# Side-chain substitutions in a minibinder against a PqqD family protein

The target is a PqqD family protein from Bacillota, or possibly one domain of it. Its binding site combines an exposed β-strand edge with neighbouring strands, loops and helices.

Target sequence: MQLKLKSDLILREVADQHVIVPVGKRVQEVTSIVYISSSAAYLWEYMKNNEFEIDDLVKMIVEHYDGVSEETARKDVEGYIKLLTDNYIIDDGRVRGSVYVRVPKK

The starting minibinder, 83 residues long: MRRRVKTYKDLSPEERKRVREAIREILKAAAPHGNEEEIDKLIEKIEKYADLSLESIIKKLKELVKSLNPNGKFSFVEFDMSV

Predicted complex (target, then binder):
Amino acid sequence: MQLKLKSDLILREVADQHVIVPVGKRVQEVTSIVYISSSAAYLWEYMKNNEFEIDDLVKMIVEHYDGVSEETARKDVEGYIKLLTDNYIIDDGRVRGSVYVRVPKK
Amino acid sequence: MRRRVKTYKDLSPEERKRVREAIREILKAAAPHGNEEEIDKLIEKIEKYADLSLESIIKKLKELVKSLNPNGKFSFVEFDMSV
């Protein structure tokens, strides 16, 4: 499943922590400041420039970091994507305060 | 002999500038109706804690953001990976 980030989100570093900050019009939709680990920031840099799948991100973690199993990396990546989705950061057609309803054609 | 935790005032001028700009972006998102002068005053409040660790500065920033958004409209969320 191909995913992508919404626009108008920036990554900044504060005290060796990384922070996802909404800017511009995104402030009206994303009402969270999301602090992420360095490994999550590593994934963010890829995601901001590419459409991606969960498997792409799992592979990046396993290949870049020592001592992590694919199973653990997958659980972490899935948790990361779920958190971003729940905070309206993933571009999946949802907007804050609305229900995205796909009406079937007859 | 006492070990000191690195504080905001211990940062190089370049490091301090980057942190200050990041704090500005966070405050602009959390206080969207504030003009530049109001944001600068909020930054000054944070900088009064320059003797604290950077982690403590982040805690003060979170407290300030919560006070600006008492109804929970704007929040802090954290995510850690195993690595």
């Amino acid at each position: 499943m191909q995913l992508k980030l919404k626009s108008d989100l920036i990554l900044r570093e504060v005290a060796d922590q990384h922070v996802i900050v909404p800017v511009g019009k995104r402030v009206q939709e994303v009402t969270s400041i999301v602090y992420i680990s360095s490994s999550a920031a590593y994934l963010w840099e890829y995601m901001k420039n590419n459409e991606f799948e969960i498997d792409d991100l799992v592979k990046m973690i396993v290949e870049h970091y020592d001592g992590v199993s694919e199973e653990t990396a997958r659980k972490d990546v899935e948790g990361y994507i779920k958190l971003l989705t729940d905070n309206y950061i993933i571009d999946d057609g949802r907007v804050r305060g609305s229900v995205y309803v796909r009406v079937p054609k007859k | 002999m006492r070990r000191r935790v690195k504080t905001y005032k211990d940062l190089s001028p370049e490091e301090r500038k980057r942190v200050r700009e990041a704090i500005r972006e966070i405050l602009k998102a959390a206080a969207p109706h504030g003009n530049e002068e109001e944001i600068d005053k909020l930054i000054e409040k944070i900088e009064k804690y320059a003797d604290l660790s950077l982690e403590s500065i982040i805690k003060k920033l979170k407290e300030l953001v919560k006070s600006l958004n008492p109804n929970g409209k704007f929040s802090f969320v954290e995510f850690d990976m195993s690595v």

All structures here, and all gains or losses in binding, are computed rather than measured. Each mutant is made from and compared with the reference, the best design up to that point. Target residues are always identified as such; all others belong to the binder.

## Leucine in place of Ile58, methionine in place of Phe76

Ile58, in helix 3, rests against target Val14 and Tyr35, while Phe76, on the binder's strand, touches target Ile33 and Tyr35. The predicted effect is positive, and this mutant becomes the reference.

Leu58 adds target Gln17, Met76 keeps only target Tyr35, and Pro32 now meets target Val27. Leucine branches farther from the backbone than isoleucine, which may suit this surface.

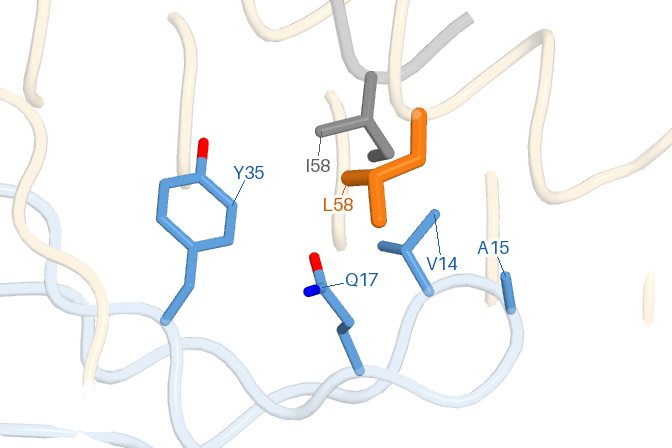
Leucine (orange) in place of Ile58 (gray), with target Val14, Gln17 and Tyr35 (blue). The close-ups each come from a single predicted structure, whose polar contacts are dashed; some don't hold up in repeat predictions, and the text doesn't count them.

## Methionine in place of Phe74, arginine in place of Ser75

The loop residue Phe74 lies along target Thr31, Ser32 and Ile33. Ser75 pairs with that stretch through its backbone and hydrogen-bonds to target Ser32. The predicted effect is neutral, so the reference stands.

Met74 covers the same residues, and Arg75 keeps the pairing while trading target Ser32 for target Asn87. The exchanges seem roughly equivalent.

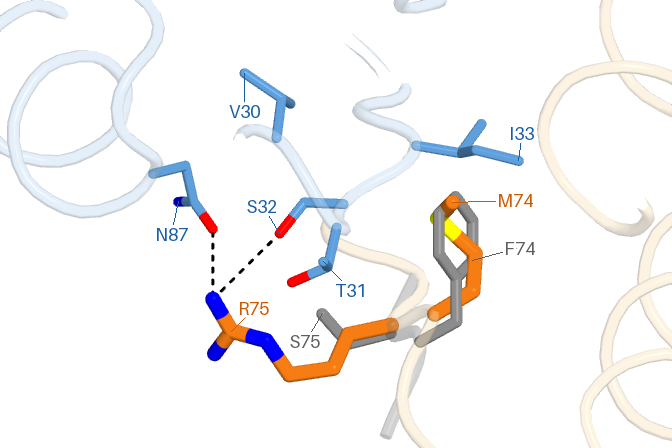
Methionine in place of Phe74 and arginine in place of Ser75, with target Thr31, Ser32, Ile33 and Asn87.

## Asparagine in place of Ala29, isoleucine in place of Leu58

Ala29, in helix 1, sits against target Pro22, and Leu58 touches target Val14, Gln17 and Tyr35. Here the predicted effect is strongly negative.

The binder can no longer be placed reliably, leaving no contacts to interpret. Asparagine may be too large or polar beside the proline, though the two substitutions are not separated.

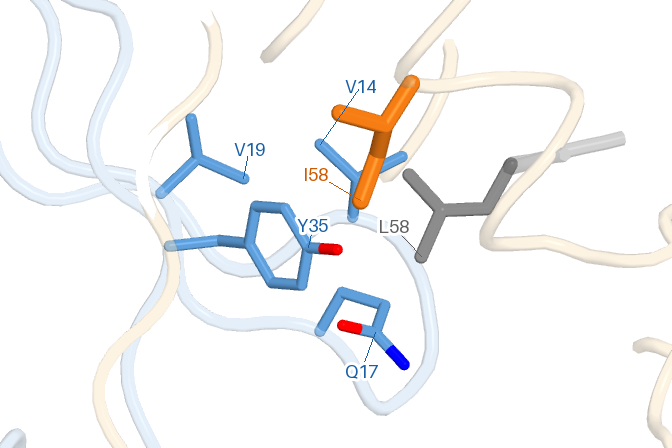
Isoleucine in place of Leu58, with target Val14, Gln17 and Tyr35.

## Lysine in place of Ile26, tyrosine in place of Phe79

Ile26, in helix 1, contacts target Val19, while Phe79 reaches from the strand to target Gly79, Tyr80 and Leu83. The pair has a large negative predicted effect.

No dependable arrangement of the complex emerges. Both substitutions bring polar groups to hydrophobic contacts, and burying either could be costly.

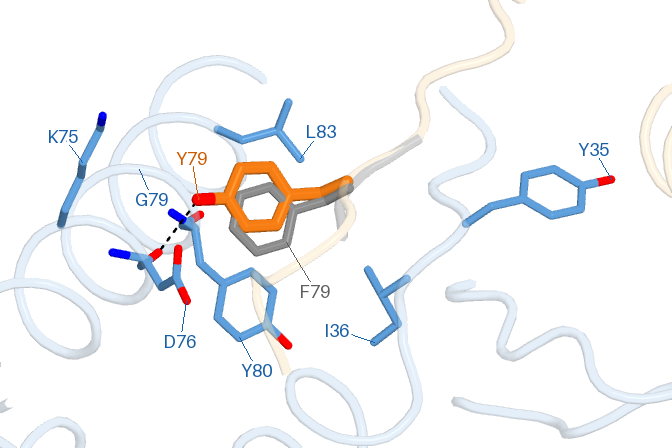
Tyrosine in place of Phe79, with target Gly79, Tyr80 and Leu83.

## Tyrosine in place of Glu25, glutamine in place of Phe79, asparagine in place of Met81

Glu25, in helix 1, touches target Ile10, and Phe79 leans on a target helix. In the tail, Met81 nestles among target Ser39, Ala40, Leu43, Ile61 and Asp76. The predicted effect is negative.

Tyr25 adds target Val23, but Gln79 loses target Gly79 and Tyr80. Asn81 only grazes target Asp76, which Ser82 stops hydrogen-bonding. Val83 moves toward the vacated pocket, apparently without making up for the lost packing.

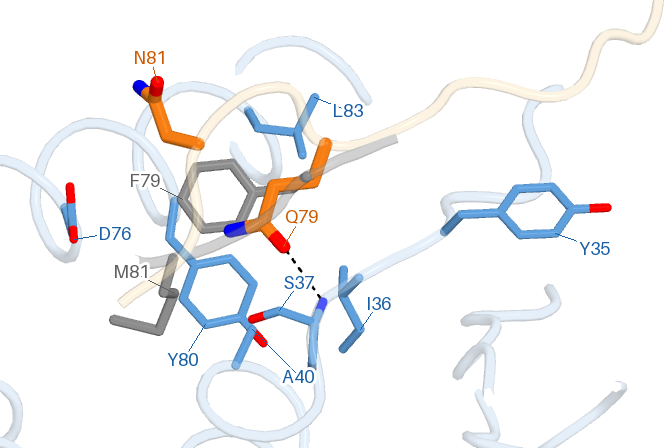
Glutamine in place of Phe79 and asparagine in place of Met81, with target Ile36, Asp76 and Leu83.

## Aspartate in place of Glu25, arginine in place of Phe74

Glu25 rests on target Ile10, and Phe74 covers target Thr31 through Ile33. Together the substitutions have a positive predicted effect, and both are carried forward.

Asp25 keeps its contact and adds a salt bridge to target Arg12. Arg74 gives up the ring's packing and hydrogen-bonds through its backbone to target Ser32, while Ser75 unpairs from target Thr31. Either new polar interaction could explain the gain.

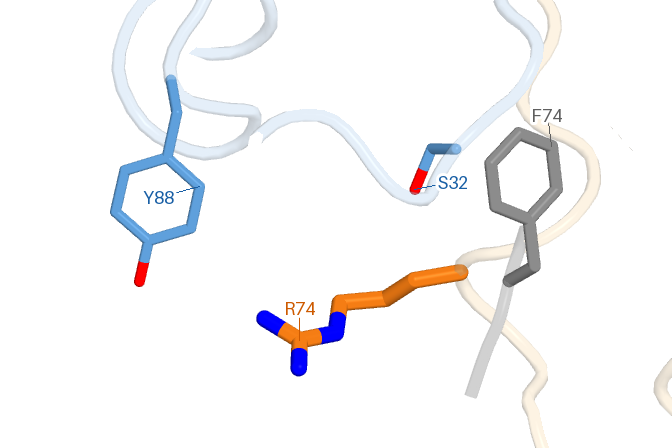
Arginine in place of Phe74 near target Ser32 and Tyr88, with the old binder overlaid on the new pose.

## Phenylalanine in place of Leu54

Leu54, in helix 3, touches target Ala15. The predicted effect of phenylalanine is negative.

The ring adds target Val14, and Arg74 and Ser75 also gain contacts, but Lys62 loses its hydrogen bond to target Gln17. In this setting, accommodating the ring may cost more than it returns.

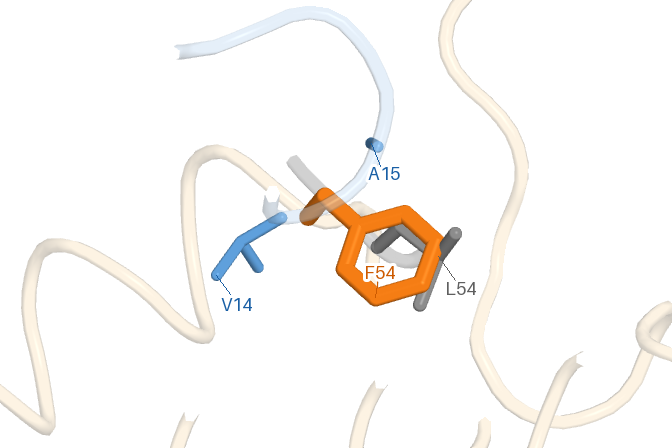
Phenylalanine in place of Leu54, with target Val14 and Ala15.

## Proline in place of Ala29, tyrosine in place of both Leu54 and Glu55

Ala29 meets target Pro22, Leu54 meets target Ala15, and Glu55 lies near the like charge of target Asp16. The combined predicted effect is negative.

Pro29 shifts to target Val27. Both tyrosines touch target Ala15, with Tyr54 hydrogen-bonding to its backbone and Tyr55 also reaching target Asp16. Proline may distort helix 1 enough to outweigh any relief of charge repulsion.

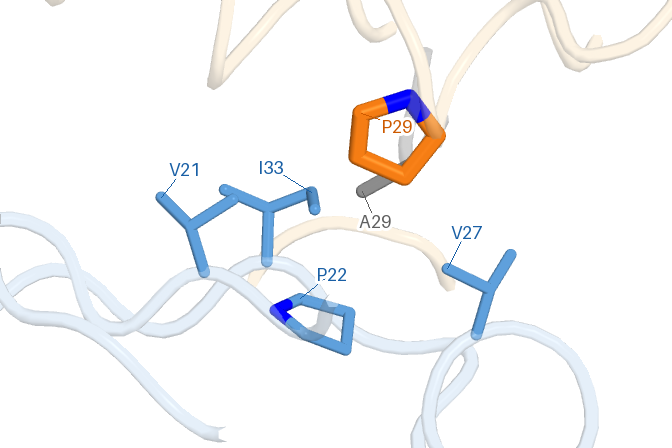
Proline in place of Ala29, with target Pro22 and Val27.

## Glutamate in place of Ile26

Ile26 lies against target Val19. Replacing it has a sharply negative predicted effect.

The binder's position becomes uncertain. This single substitution suggests that the hydrophobic face of the target's sheet cannot repay the cost of stripping water from a charge.

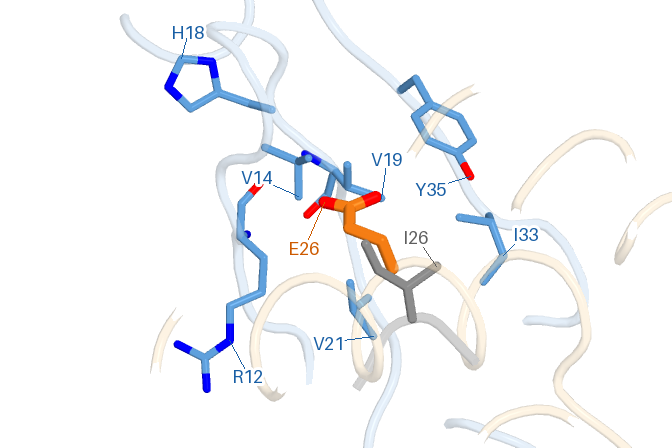
Glutamate in place of Ile26, overlaid on the earlier pose, with target Val19, Val21 and Ile33.

## Valine in place of Lys62, methionine in place of Arg74

Lys62, in helix 3, hydrogen-bonds to target Gln17 and leans on target Tyr35. The backbone of Arg74 bonds to target Ser32. The predicted effect is strongly negative.

Val62 touches only target Ile33, Met74 lies along target Thr31 through Ile33, and Ala29 leaves target Pro22. The new packing seems a poor trade for the two hydrogen bonds.

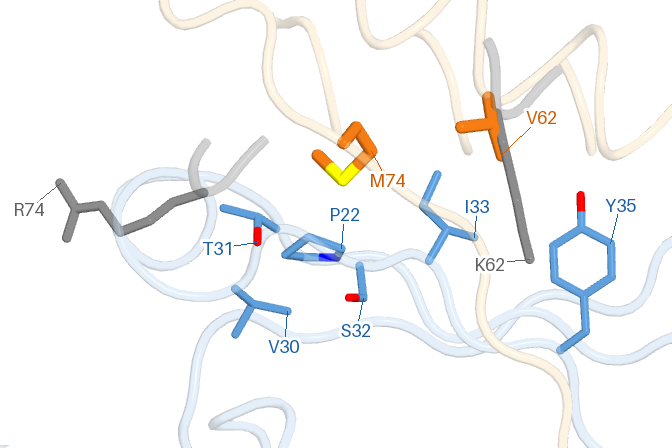
Valine in place of Lys62 and methionine in place of Arg74 near target Ser32, Ile33 and Tyr35, with the old binder overlaid on the new pose.

## Isoleucine in place of Leu58

Leu58 spans target Val14, Gln17 and Tyr35. Restoring the starting residue gives a negative predicted effect.

Ile58 retains only target Val14. Since the two side chains are isomers, shape is the likely cause, which supports a role for leucine in the first mutant's gain.

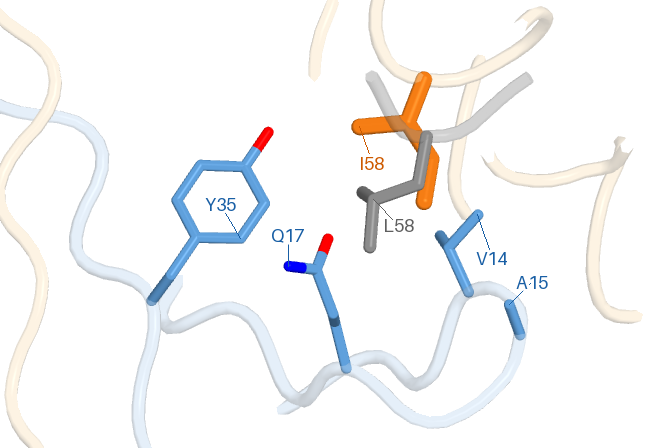
Isoleucine in place of Leu58, beside target Val14, Gln17 and Tyr35.

## Valine in place of Leu54, methionine in place of Phe79

Leu54 contacts target Ala15, and Phe79 fits among target Ala40, Gly79, Tyr80 and Leu83. For this pair the predicted effect is negative.

Val54 keeps its contact. Met79 loses target Gly79 and the backbone pairing with target Ser37, while Met81 withdraws from target Leu43 and Ile61. The rigid ring may help seat the whole tail.

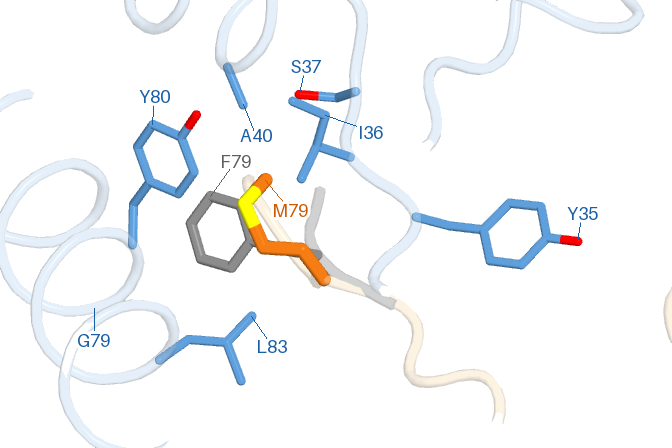
Methionine in place of Phe79, with target Ser37, Tyr80 and Leu83.

## Glycine in place of Asp25

Asp25 touches target Ile10 and forms a salt bridge with target Arg12. The predicted effect is negative, and large.

Gly25 loses both interactions and merely brushes target Val21. The missing charge pair probably matters, and glycine may also loosen the helix.

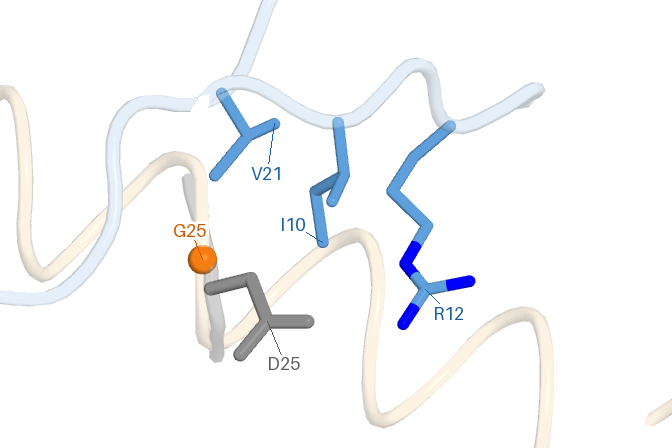
Glycine in place of Asp25, with target Ile10, Arg12 and Val21.

## Lysine in place of Phe79, asparagine in place of Asp80, arginine in place of Met81

Phe79 and Met81 tuck against the target's helices, while Asp80 skims target Ser37. This mutant's predicted effect is negative.

Lys79 retains some packing, but Asn80 has no stable partner and Arg81 hardly reaches target Asp76, which loses its hydrogen bonds with Ser82. Charged side chains appear ill suited to this largely hydrophobic groove.

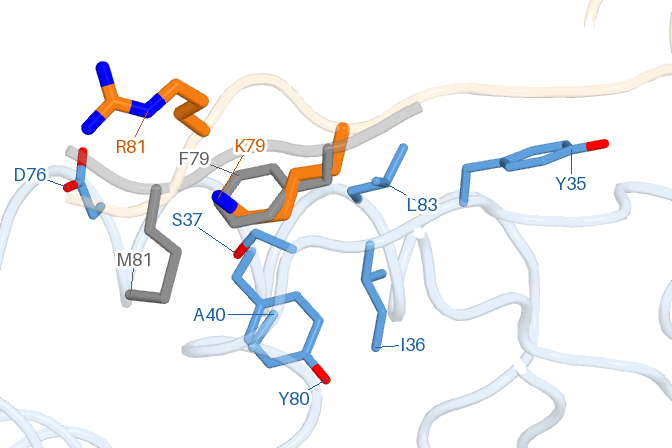
Lysine in place of Phe79 and arginine in place of Met81, with target Ala40, Asp76 and Tyr80.

## Lysine in place of Ser75

Ser75, on the strand, pairs backbone to backbone with target Ile33. The predicted effect is positive, making this the new reference.

Lys75 makes the same pairing, so the contacts do not explain the improvement.

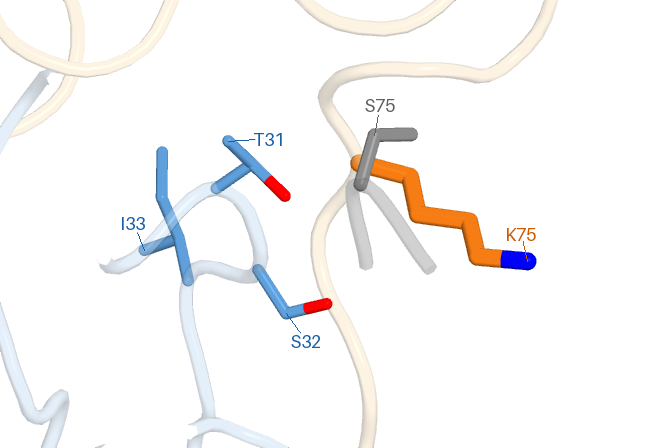
Lysine in place of Ser75, with target Thr31, Ser32 and Ile33.

## Isoleucine in place of Ala22, phenylalanine in place of Leu54, arginine in place of Glu55

Ala22, in helix 1, touches target Arg12. Leu54 rests on target Ala15, which Glu55 just grazes. The predicted effect is positive, and all three substitutions enter the reference.

Ile22 adds target Val14 and Val19, Phe54 meets target Val14 and Gln17, and Arg55 touches that glutamine too. Glu15, Arg18 and Val19 close around target Val14 as Leu58 leaves it, and Lys62 leaves target Tyr35. Phe54 alone was unfavorable earlier, so the gain probably depends on one or both of its companions.

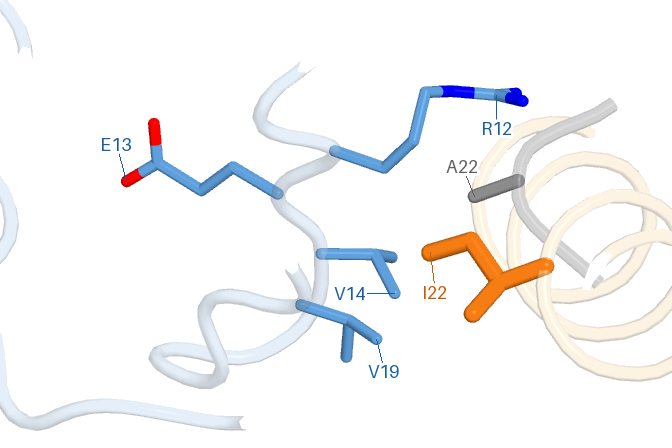
Isoleucine in place of Ala22, with target Arg12, Val14 and Val19.

## Methionine in place of Arg74, histidine in place of Asp80

Arg74 now hydrogen-bonds to the backbone of target Gln28 and Val30, and Asp80 touches target Ser37. A strongly negative predicted effect follows.

His80 keeps its contact, while Met74 swaps the hydrogen bonds for packing along target Thr31 through Ile33. Both mutants that remove this arginine fare badly, which implicates it, although neither isolates it.

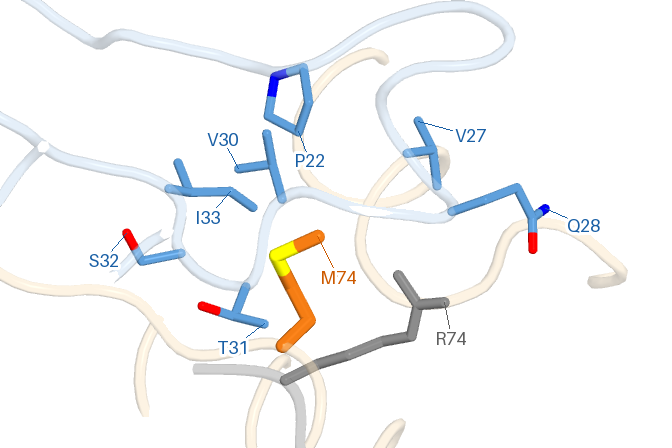
Methionine in place of Arg74, with target Gln28, Val30 and Ser32.

## Alanine in place of Val65

Val65, in helix 3, has no consistent contact with the target. The predicted effect of shortening it is strongly negative.

Ala65 has none either, yet Glu15 and Arg18 lose target Val14, and Ile22 loses target Val19. Valine may support the internal packing that positions helix 1.

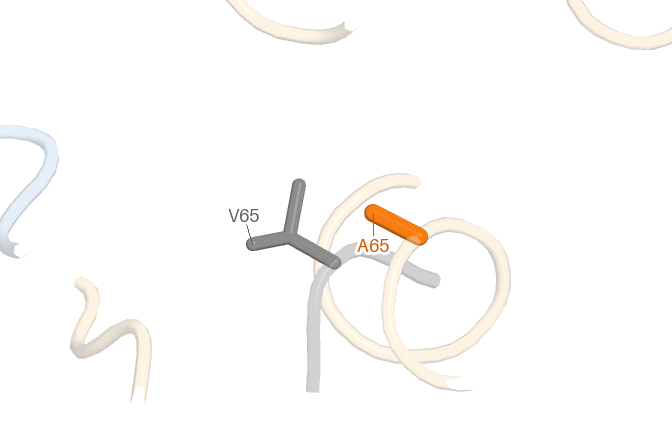
Alanine in place of Val65, with the old binder overlaid on the new pose and no target residue near enough to draw.

## Serine in place of Ala29, tyrosine in place of Leu58

Ala29 sits against target Pro22 and Ile33, and Leu58 against target Gln17, Val19 and Tyr35. The predicted effect is negative by a wide margin.

Ser29 only brushes its partners, while Tyr58 keeps all three. Helix 1 loses further contacts, including a salt bridge from Glu21 to target Arg12. The hydroxyl at 29 or the bulk at 58 may displace that helix.

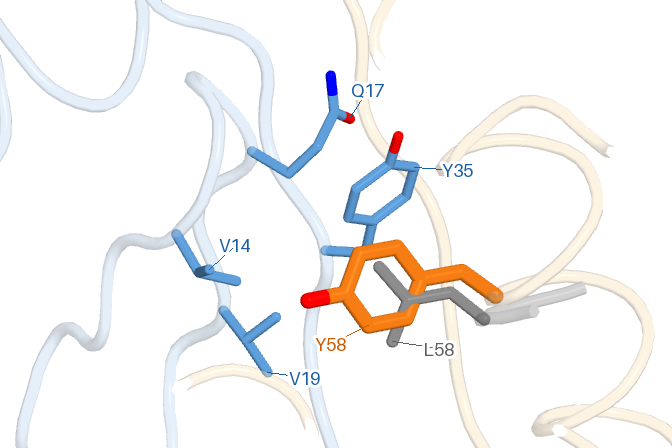
Tyrosine in place of Leu58, with target Gln17, Val19 and Tyr35.

## The resulting design and the target's preferences

The best design carries Ile22, Asp25, Phe54, Arg55, Leu58, Arg74, Lys75 and Met76. It is predicted to be far better than the start, with a confidently modelled interface.

Final sequence: MRRRVKTYKDLSPEERKRVREIIRDILKAAAPHGNEEEIDKLIEKIEKYADLSFRSILKKLKELVKSLNPNGKRKMVEFDMSV

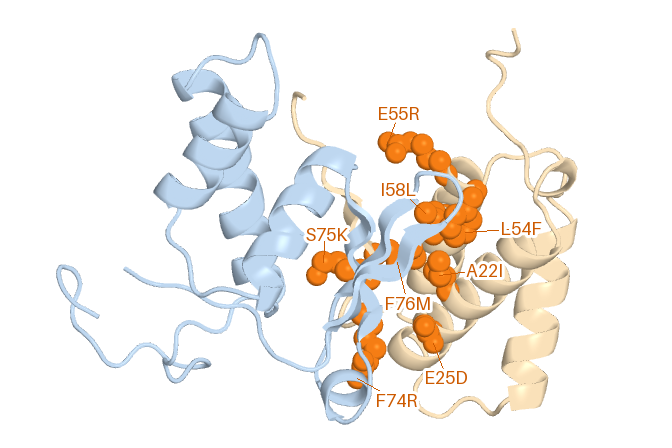
The final complex, with the target pale blue, the binder pale orange and side chains that differ from the start as orange spheres.

The predictions favor a strand whose positions 75, 77 and 79 pair with the target backbone from Thr31 to Ser37. Lysine is preferred over serine at 75, for reasons that remain unclear. Phe79 and Met81 provide hydrophobic anchors against the target's helices, and Ser82 hydrogen-bonds to target Asp76.

Across the target's sheet, they favor hydrophobic side chains at 22 and 26, a small alanine at 29 and leucine at 58. Ile22, Phe54 and Arg55 are supported only as a group. Around this patch, the preferred partners are polar: aspartate at 25 for target Arg12, and arginine at 74 for the backbone of target Gln28 and Val30.

They argue against charge at 26, glycine at 25 and trimming Val65, even though it lies outside the interface. On the weaker evidence of combined substitutions, they also disfavor replacing Ala29 or Arg74, or putting polar or charged side chains at 79 and 81.